Designing a minibinder against Cmr5

The target is Cmr5, a bacterial protein associated with type III-B CRISPR systems. The binding site is a mostly helical surface that mixes aromatic and aliphatic side chains with polar and charged ones.

The target sequence is MSLTTRNKLEQGRAAMAYRYAEEGARLSKKKEYKSYVKKMPMMIKVNGLGAAVAFAFSKGAKNGEPSKDTPWGLIYHQLAEWVSTEKQLVSLGQKSFANALTELDSAQYRAVTNEVLALLNWMRRFSEGLIEGESEDI

The starting binder, a helical protein of 77 residues, is DEEDEQGSRMFEAIVEFLQLVIQADKNGVLERRNLEVLITAIEKFLKNKKFGEDEEEMKDFLEKALAMLKEIRRKLQ

Predicted starting complex, target first:
Amino acid sequence: MSLTTRNKLEQGRAAMAYRYAEEGARLSKKKEYKSYVKKMPMMIKVNGLGAAVAFAFSKGAKNGEPSKDTPWGLIYHQLAEWVSTEKQLVSLGQKSFANALTELDSAQYRAVTNEVLALLNWMRRFSEGLIEGESEDI
Amino acid sequence: DEEDEQGSRMFEAIVEFLQLVIQADKNGVLERRNLEVLITAIEKFLKNKKFGEDEEEMKDFLEKALAMLKEIRRKLQ
Repeated sequence: MSLTTRNKLEQGRAAMAYRYAEEGARLSKKKEYKSYVKKMPMMIKVNGLGAAVAFAFSKGAKNGEPSKDTPWGLIYHQLAEWVSTEKQLVSLGQKSFANALTELDSAQYRAVTNEVLALLNWMRRFSEGLIEGESEDI
Repeated sequence: DEEDEQGSRMFEAIVEFLQLVIQADKNGVLERRNLEVLITAIEKFLKNKKFGEDEEEMKDFLEKALAMLKEIRRKLQ
């Protein structure tokens, strides 16, 4: 991959991560959002992308569906939008993001995992700058 | 303290993002939507941060960066 192509990808990642962190900063539970964005990279590295995303789905659910009004639900939707709509690395169709990940081959799964981790690194940095204080929910 | 560390981390992230945008402009691959986000990020940082007397250079740097980015935006149209 050329340096120009890599730069093009990274500028987009940084820009969208800022917008996502701004959304998190508007939540009533913004401190939890910041904490969870900081924790999720390790969850992915230890348990895998699919398990981490399924966890976010479950914890962020209202009436069985992830809600953008909750910290985990917002993170879930932001990652889904990024990898499916913005990067077109995953085709959702009628499937949930969590379910669509189960259908990826090994190479695609690694590519999506790396992309999510790169995005979360920017989201963490911007969330730390935009959201003051620490969550009491460890 | 936490506000100083928070501001320093935000400034570092903004500088890195700024470098990406400058390089993208030089290479003809800068996208307007990404440029607009960086301009917003700098404007909000300048509005919200309480700059101490020892931070005048940081403020001046960001103000000059913002002016440069707005000129780049004008040329993209």

The binder's first helix runs from the target's Asn7 past Trp122 and Phe126 to Gly129, while its second lies over the target's Ala15, Tyr18 and Glu22. Every structure here, and every gain, loss or tie, is a computed estimate rather than a measurement. Mutations are always in the binder, and each variant is made from and compared with the working design, the best one so far.

We begin with Q6A+A24I+N34H+K44F. Binder Gln6 hydrogen bonds to the target's backbone around Gly129, the backbone of Ala24 bonds to target Asn7, Asn34 bonds to target Gln11, and Lys44 forms a salt bridge with target Glu22. This variant should, by prediction, bind far less avidly than the starting design. It cannot be placed reliably on the target. Losing several polar partners while crowding position 24 is a plausible cause, but no single mutation can be blamed.

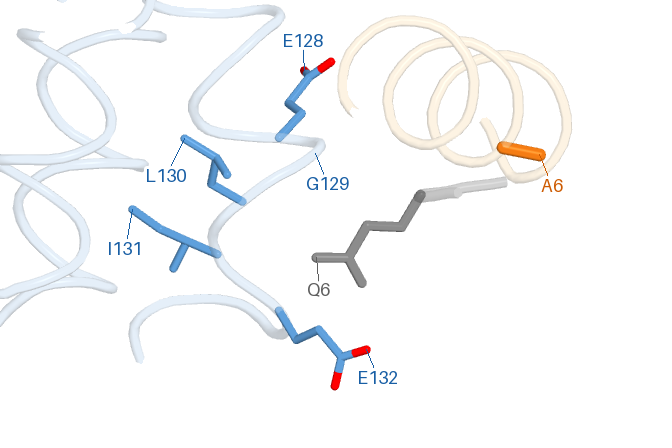
Q6A beside target residues Glu128 to Glu132, with the old side chain gray, the new one orange and the target's residues blue. Only one of the repeated predictions is pictured each time, with dashes for its possible hydrogen bonds; a bond that most other predictions lack is treated as absent in the text.

L20I changes a leucine that rests against the target's Glu10, Gln11 and Trp122. The predicted binding outlook is positive, and this becomes the working design. Ile20 keeps those neighbors and adds a backbone hydrogen bond to target Asn7. Elsewhere, binder Arg9 settles against target Glu128, and Gln6 loses its bond to target Ile131. Isoleucine is just as hydrophobic but branches nearer the backbone, which may fit this spot more snugly.

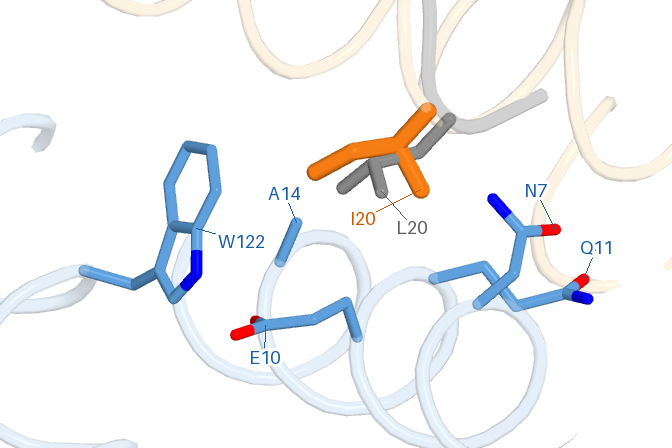
L20I among the target's Asn7, Glu10, Gln11 and Trp122.

M10E replaces a methionine lying on the target's Phe126, Gly129 and Leu130. If it is made, the binder is predicted to bind much worse. No dependable binding geometry emerges. The likely reason is that a carboxylate must shed water to enter this nonpolar patch and finds no positive partner there in return.

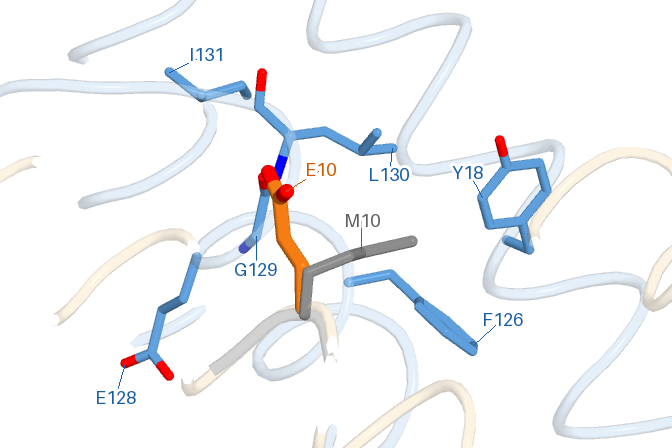
M10E laid onto the earlier design's pose, near target Phe126, Gly129 and Leu130.

In R9H+E12S+I20H+A24H, binder Arg9 starts out paired with target Glu128, Glu12 only grazes target Arg125, Ile20 sits against target Trp122, and both Ile20 and Ala24 make backbone bonds to target Asn7. The variant loses much of its predicted affinity. His9 still touches Glu128 but without the salt bridge, and Ser12 remains peripheral. His20 hydrogen bonds to Asn7, while His24 merely leans on it. Binder Glu31 gains a salt bridge to target Lys8, but Val29 loses its backbone bond to target Gln11. The polar rings may suit this close approach poorly, though their effects cannot be separated.

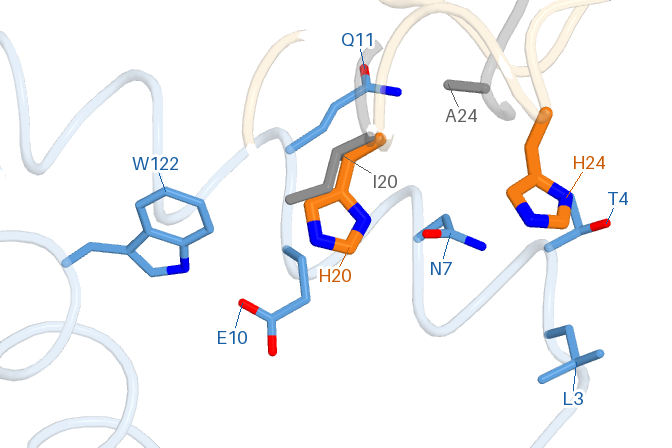
I20H and A24H near the target's Asn7, Glu10, Gln11 and Trp122.

A24R alters only the alanine whose backbone bonds to target Asn7. In the model it seems to hurt binding badly. The binder no longer has a trustworthy position on the target. Arginine probably needs more room than is available, and its charge may be unwelcome near the target's Lys8.

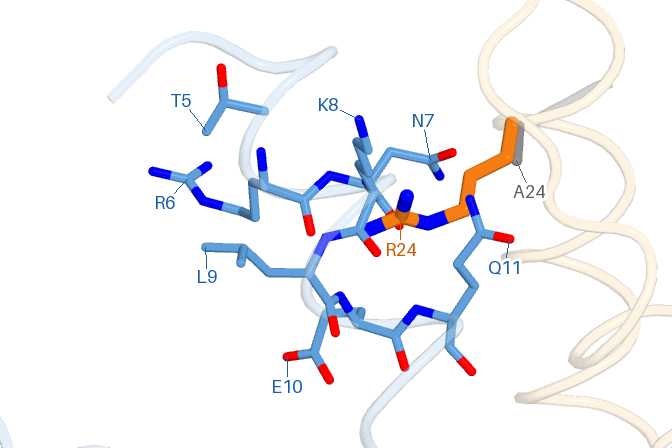
A24R laid onto the earlier design's pose, by target Asn7, Lys8 and Gln11.

F17H exchanges the ring that nestles against the target's Ala14, Ala15 and Trp122. Should it be made, recognition is expected to deteriorate sharply. The model offers no convincing complex. Histidine is aromatic too, but smaller and more polar, so it probably covers this hydrophobic surface less well and costs more to bury.

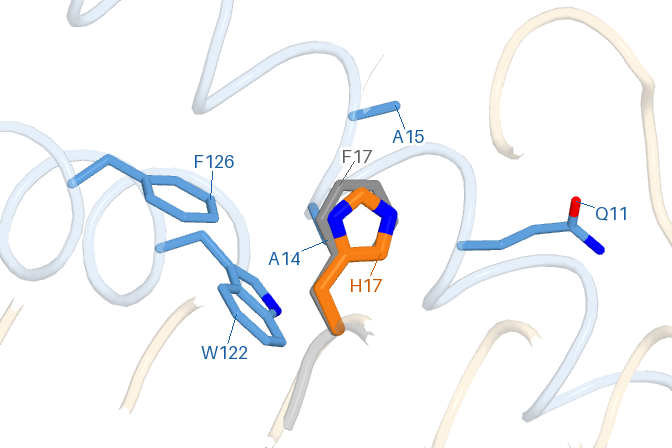
F17H laid onto the earlier design's pose, near target Ala14, Ala15 and Trp122.

M10L returns to the methionine on the target's Phe126, Gly129 and Leu130. The binder with leucine here is predicted to bind more avidly than the working design, and takes its place. Leu10 contacts Gly129 and Leu130, while binder Phe17 now reaches Phe126 and Arg9 eases away from target Glu128. Unlike glutamate, leucine keeps the patch nonpolar, and with fewer rotatable bonds than methionine it may give up less freedom on binding.

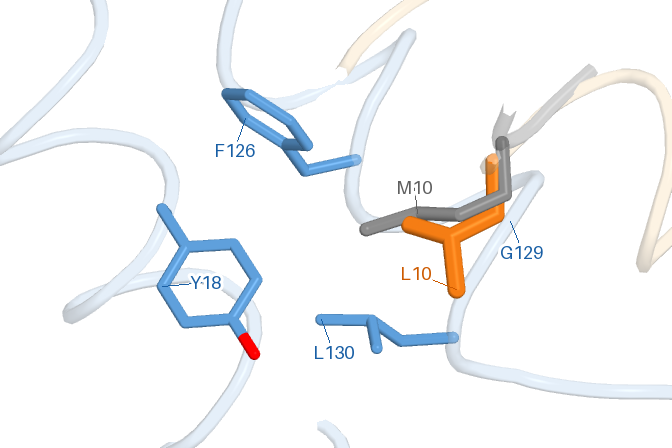
M10L with the target's Phe126, Gly129 and Leu130.

K44R changes the lysine that pairs with target Glu22. The computed outlook is neutral, so lysine stays. Arg44 makes the same salt bridge, suggesting that either long, positive side chain can serve.

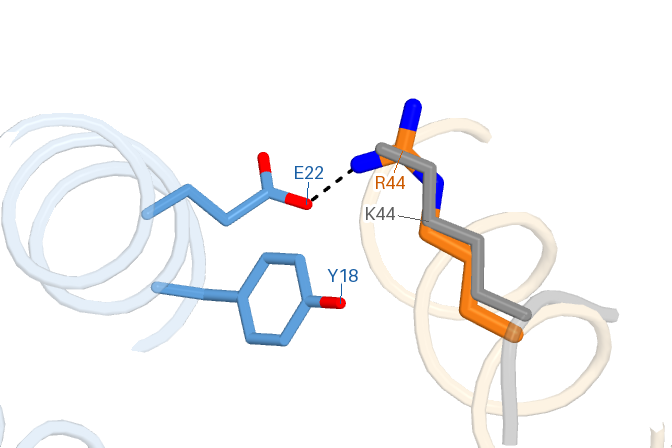
K44R near the target's Tyr18 and Glu22.

Q23A trims a glutamine lying against target Asn7. If it is made, the binder is expected to bind about equally well, and it is not kept. Ala23 hardly reaches Asn7, while binder Glu16 draws against target Arg125. The glutamine's contact apparently contributes little, or is compensated.

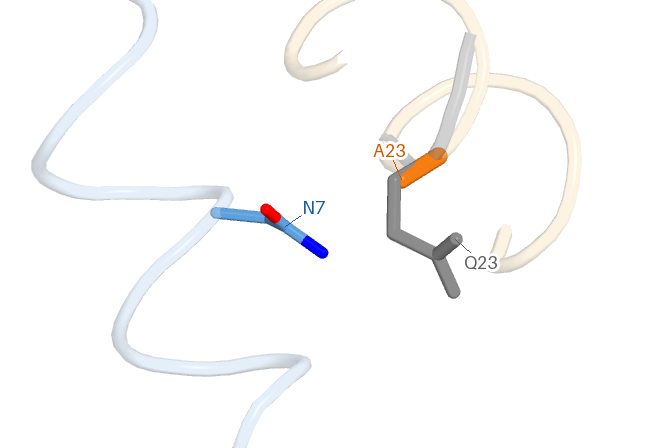
Q23A beside the target's Asn7.

Next comes Q6R+E16D+N27Q+E71K. Binder Gln6 at this point hydrogen bonds to the backbone of target Gly129 and Leu130, and Glu16 touches target Trp122 and pairs with Arg125. Asn27 only brushes target Thr4, and Glu71 has no lasting target contact. The variant gains predicted affinity, and all four mutations enter the working design.

Arg6 keeps the bond to Gly129, though not to Leu130, and lies against target Glu132, where a positive charge may be welcome. Asp16 retains the salt bridge and now also presses against Arg125. The longer Gln27 rests on Thr4 and hydrogen bonds to target Asn7, as binder Gln23 loses that contact. Lys71 stays clear of the target. Several of these changes could help, and none can be credited alone.

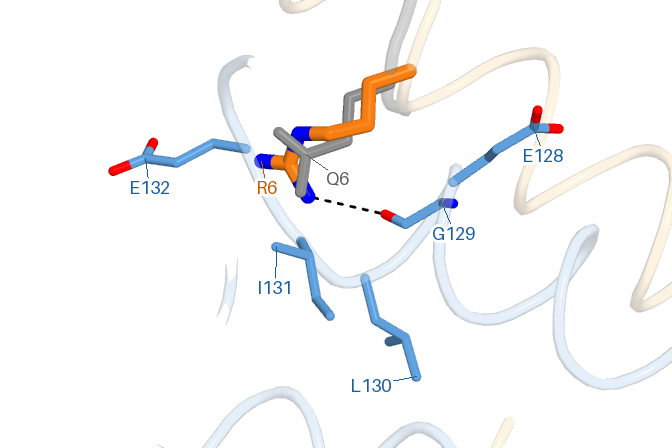
Q6R beside target residues Glu128 to Glu132.

R9K changes an arginine that now only skims target Glu128. By computation it seems not to matter for binding, and Arg9 remains. Lys9 is equally marginal, as one might expect when the charge is conserved at the rim of an interface.

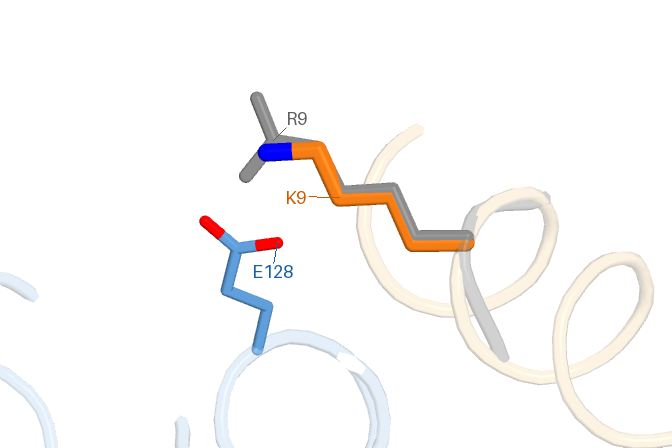
R9K near the target's Glu128.

I14L alters an isoleucine in faint contact with target Phe126. Should it be made, recognition is predicted to continue essentially unaltered, so it is left out. Leu14 is no more involved, and although binder Leu10 gains contact with Phe126, that brings no evident benefit.

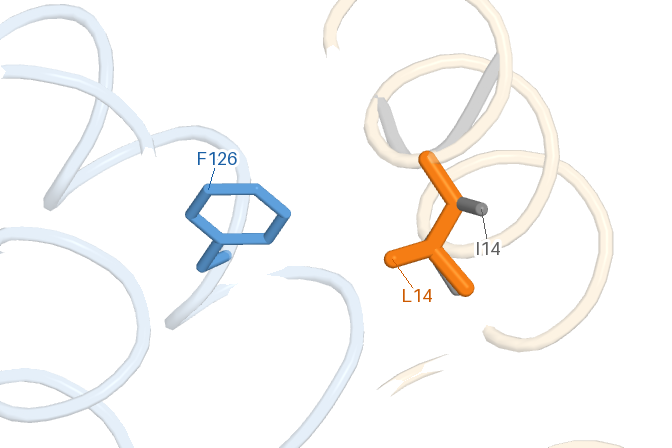
I14L near the target's Phe126.

F17Y adds a hydroxyl to the ring that contacts the target's Ala14, Ala15, Trp122 and Phe126. This binder is expected to bind about as avidly as the working design, which keeps Phe17. Tyr17 preserves all those contacts. Taken with the histidine result, this suggests that the full six-membered carbon ring matters and that a polar tip can be accommodated.

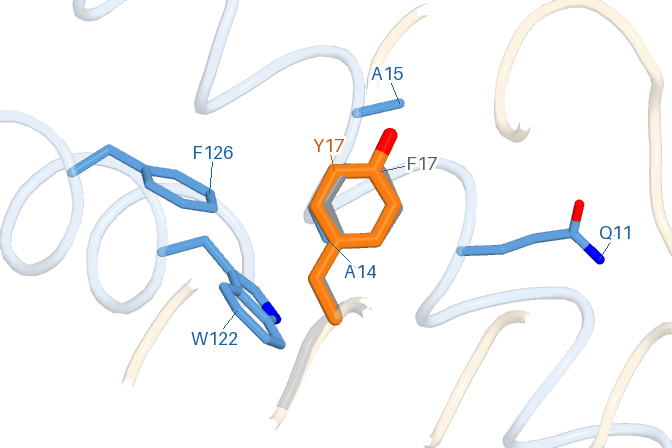
F17Y among the target's Ala14, Ala15, Trp122 and Phe126.

In E3K+R6Y+L10T+K44Y, binder Glu3 begins near the like charge of target Glu132, Arg6 bonds to target Gly129, Leu10 covers Gly129 and Leu130, and Lys44 pairs with target Glu22. The predicted outlook is strongly negative. Lys3 and Tyr6 find no stable partners. Thr10 hydrogen bonds to the backbone of target Arg125 and Gly129 but leaves Leu130, which Tyr44 touches in place of making a salt bridge. Binder Arg9 also comes near the positive target Arg124. Together these changes probably outweigh any relief from removing Glu3.

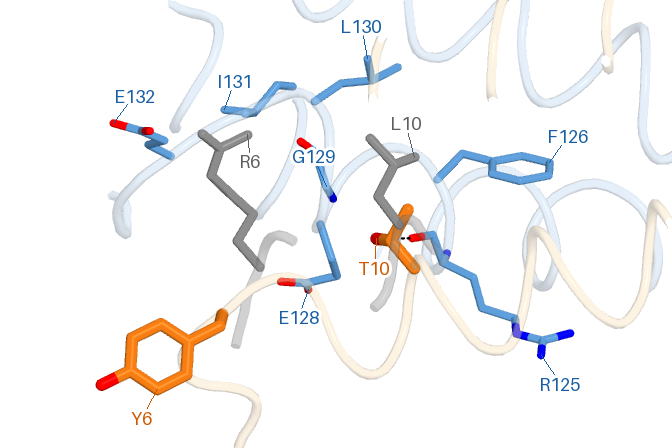
R6Y and L10T with the target's Arg125, Gly129, Leu130 and Glu132.

E3K+I14R+F17I+A41V combines the same charge reversal near target Glu132 with changes to binder Ile14, at the edge of target Phe126, to Phe17, against target Trp122 and Phe126, and to Ala41, on target Tyr18. If these are made, the binder is predicted to bind far worse. It shifts on the target, so that Arg14 meets target Val46, Ile17 meets Asn47 and Phe55, and Val41 meets Gly50 and Thr102, while Lys3 has no partner. Losing the central ring and adding a charge nearby may unseat the binder, so the new contacts are best read as signs of displacement.

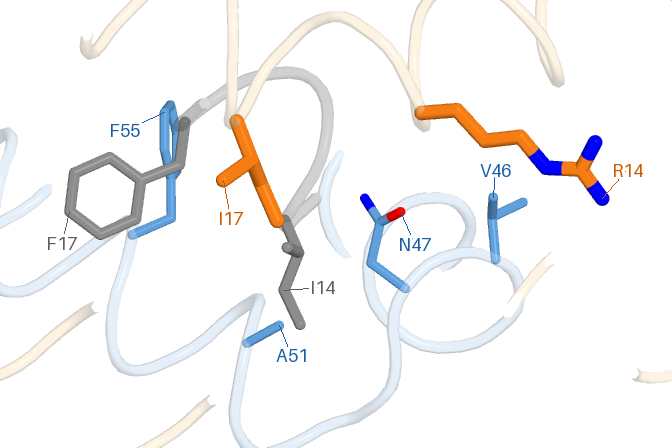
F17I and I14R, with the old binder laid onto the new pose, near target Val46, Asn47 and Phe55.

K75R changes a lysine in the binder's third helix that makes no persistent contact with the target. The variant keeps its predicted affinity and is not adopted. Arg75 is likewise uninvolved, so a tie is unsurprising.

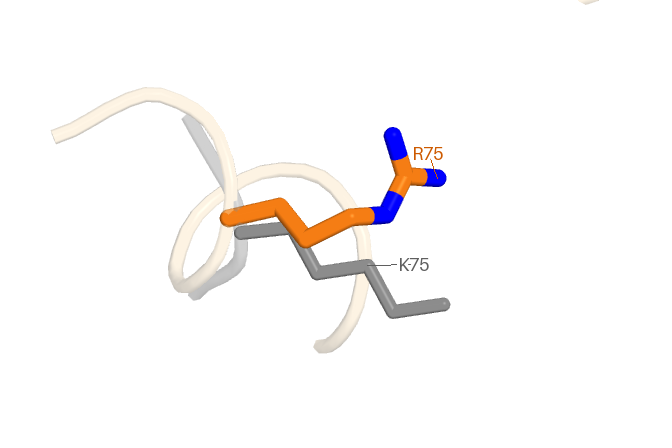
K75R, with no target residue close enough to be drawn.

In A13V+I20H+V29Y+A41F, binder Ala13 starts against target Arg125 and Phe126, Ile20 against target Glu10, Gln11 and Trp122, Val29 against target Thr4 and Lys8, and Ala41 against target Tyr18. The combination seems, in the model, to hurt binding greatly. Yet each new residue finds something: Val13 reaches Trp122, His20 bonds to target Asn7 while leaving Gln11, Tyr29 bonds to the backbone of Thr4, and Phe41 reaches Phe126. Meanwhile binder Phe17 loses Phe126 and Gln27 loses its bond to Asn7. The larger side chains may be displacing better interactions, a reminder that added contacts need not mean a better fit.

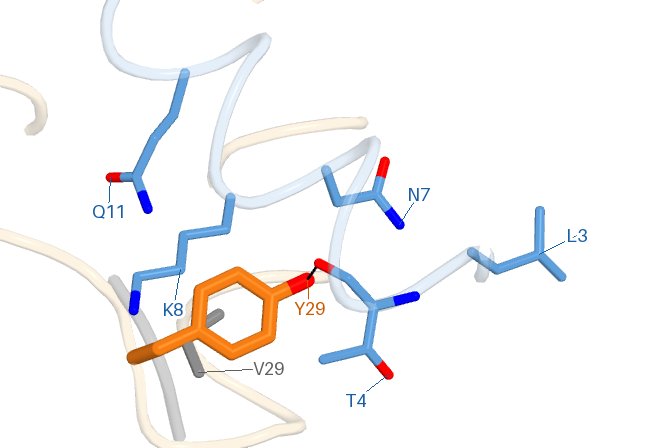
V29Y near the target's Thr4, Asn7, Lys8 and Gln11.

E2G+F17Y+A24N+A41K changes binder Glu2, which has no consistent partner, Phe17, on the target's hydrophobic patch, Ala24, now just grazing target Asn7 and Gln11, and Ala41, on target Tyr18. Should these be made, recognition is expected to deteriorate severely. No credible arrangement of the two proteins results. Since F17Y alone is predicted to be neutral, suspicion falls on the other mutations, particularly the larger, polar replacements for the two alanines.

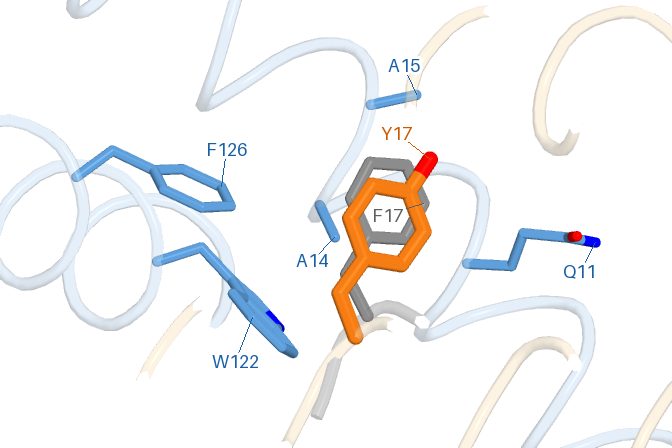
F17Y with the target's Ala14, Ala15, Trp122 and Phe126.

The best design overall is therefore the working design carrying Q6R+M10L+E16D+L20I+N27Q+E71K. It is predicted to bind far better than the start, with a confidently modelled interface.

Its sequence is DEEDERGSRLFEAIVDFLQIVIQADKQGVLERRNLEVLITAIEKFLKNKKFGEDEEEMKDFLEKALAMLKKIRRKLQ

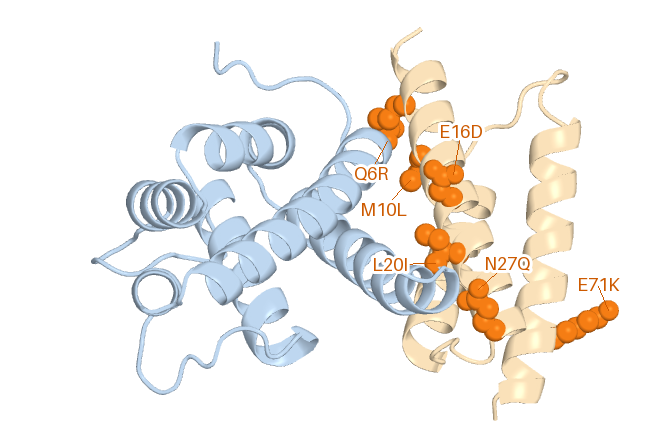
The final complex, with the target pale blue, the binder pale orange and the side chains that differ from the start as orange spheres.

For this target, the predictions favor a hydrophobic stripe along the binder's first helix: leucine at 10 against target Gly129 and Leu130, phenylalanine or tyrosine at 17 against target Ala14, Ala15, Trp122 and Phe126, and isoleucine at 20 beside Trp122. Binder Val29, Val37 and the small Ala13 and Ala41 extend the packing, though none is tested alone.

Around this stripe, the favored design has an acid at 16 facing target Arg125, lysine or arginine at 44 facing target Glu22, and Arg33 paired with target Glu86. Binder Arg6, Gln27 and Asn34 hydrogen bond to the target's Gly129, Asn7 and Gln11 respectively, with their individual worth unresolved. Positions 9, 14, 23 and 75 tolerate the modest single changes tried.

The clearest things to avoid, by prediction, are a negative charge at 10, histidine at 17 and arginine at 24. More tentatively, since the evidence comes from combined mutations, the predictions favor keeping histidine away from 20 and keeping positions 24 and 41 small.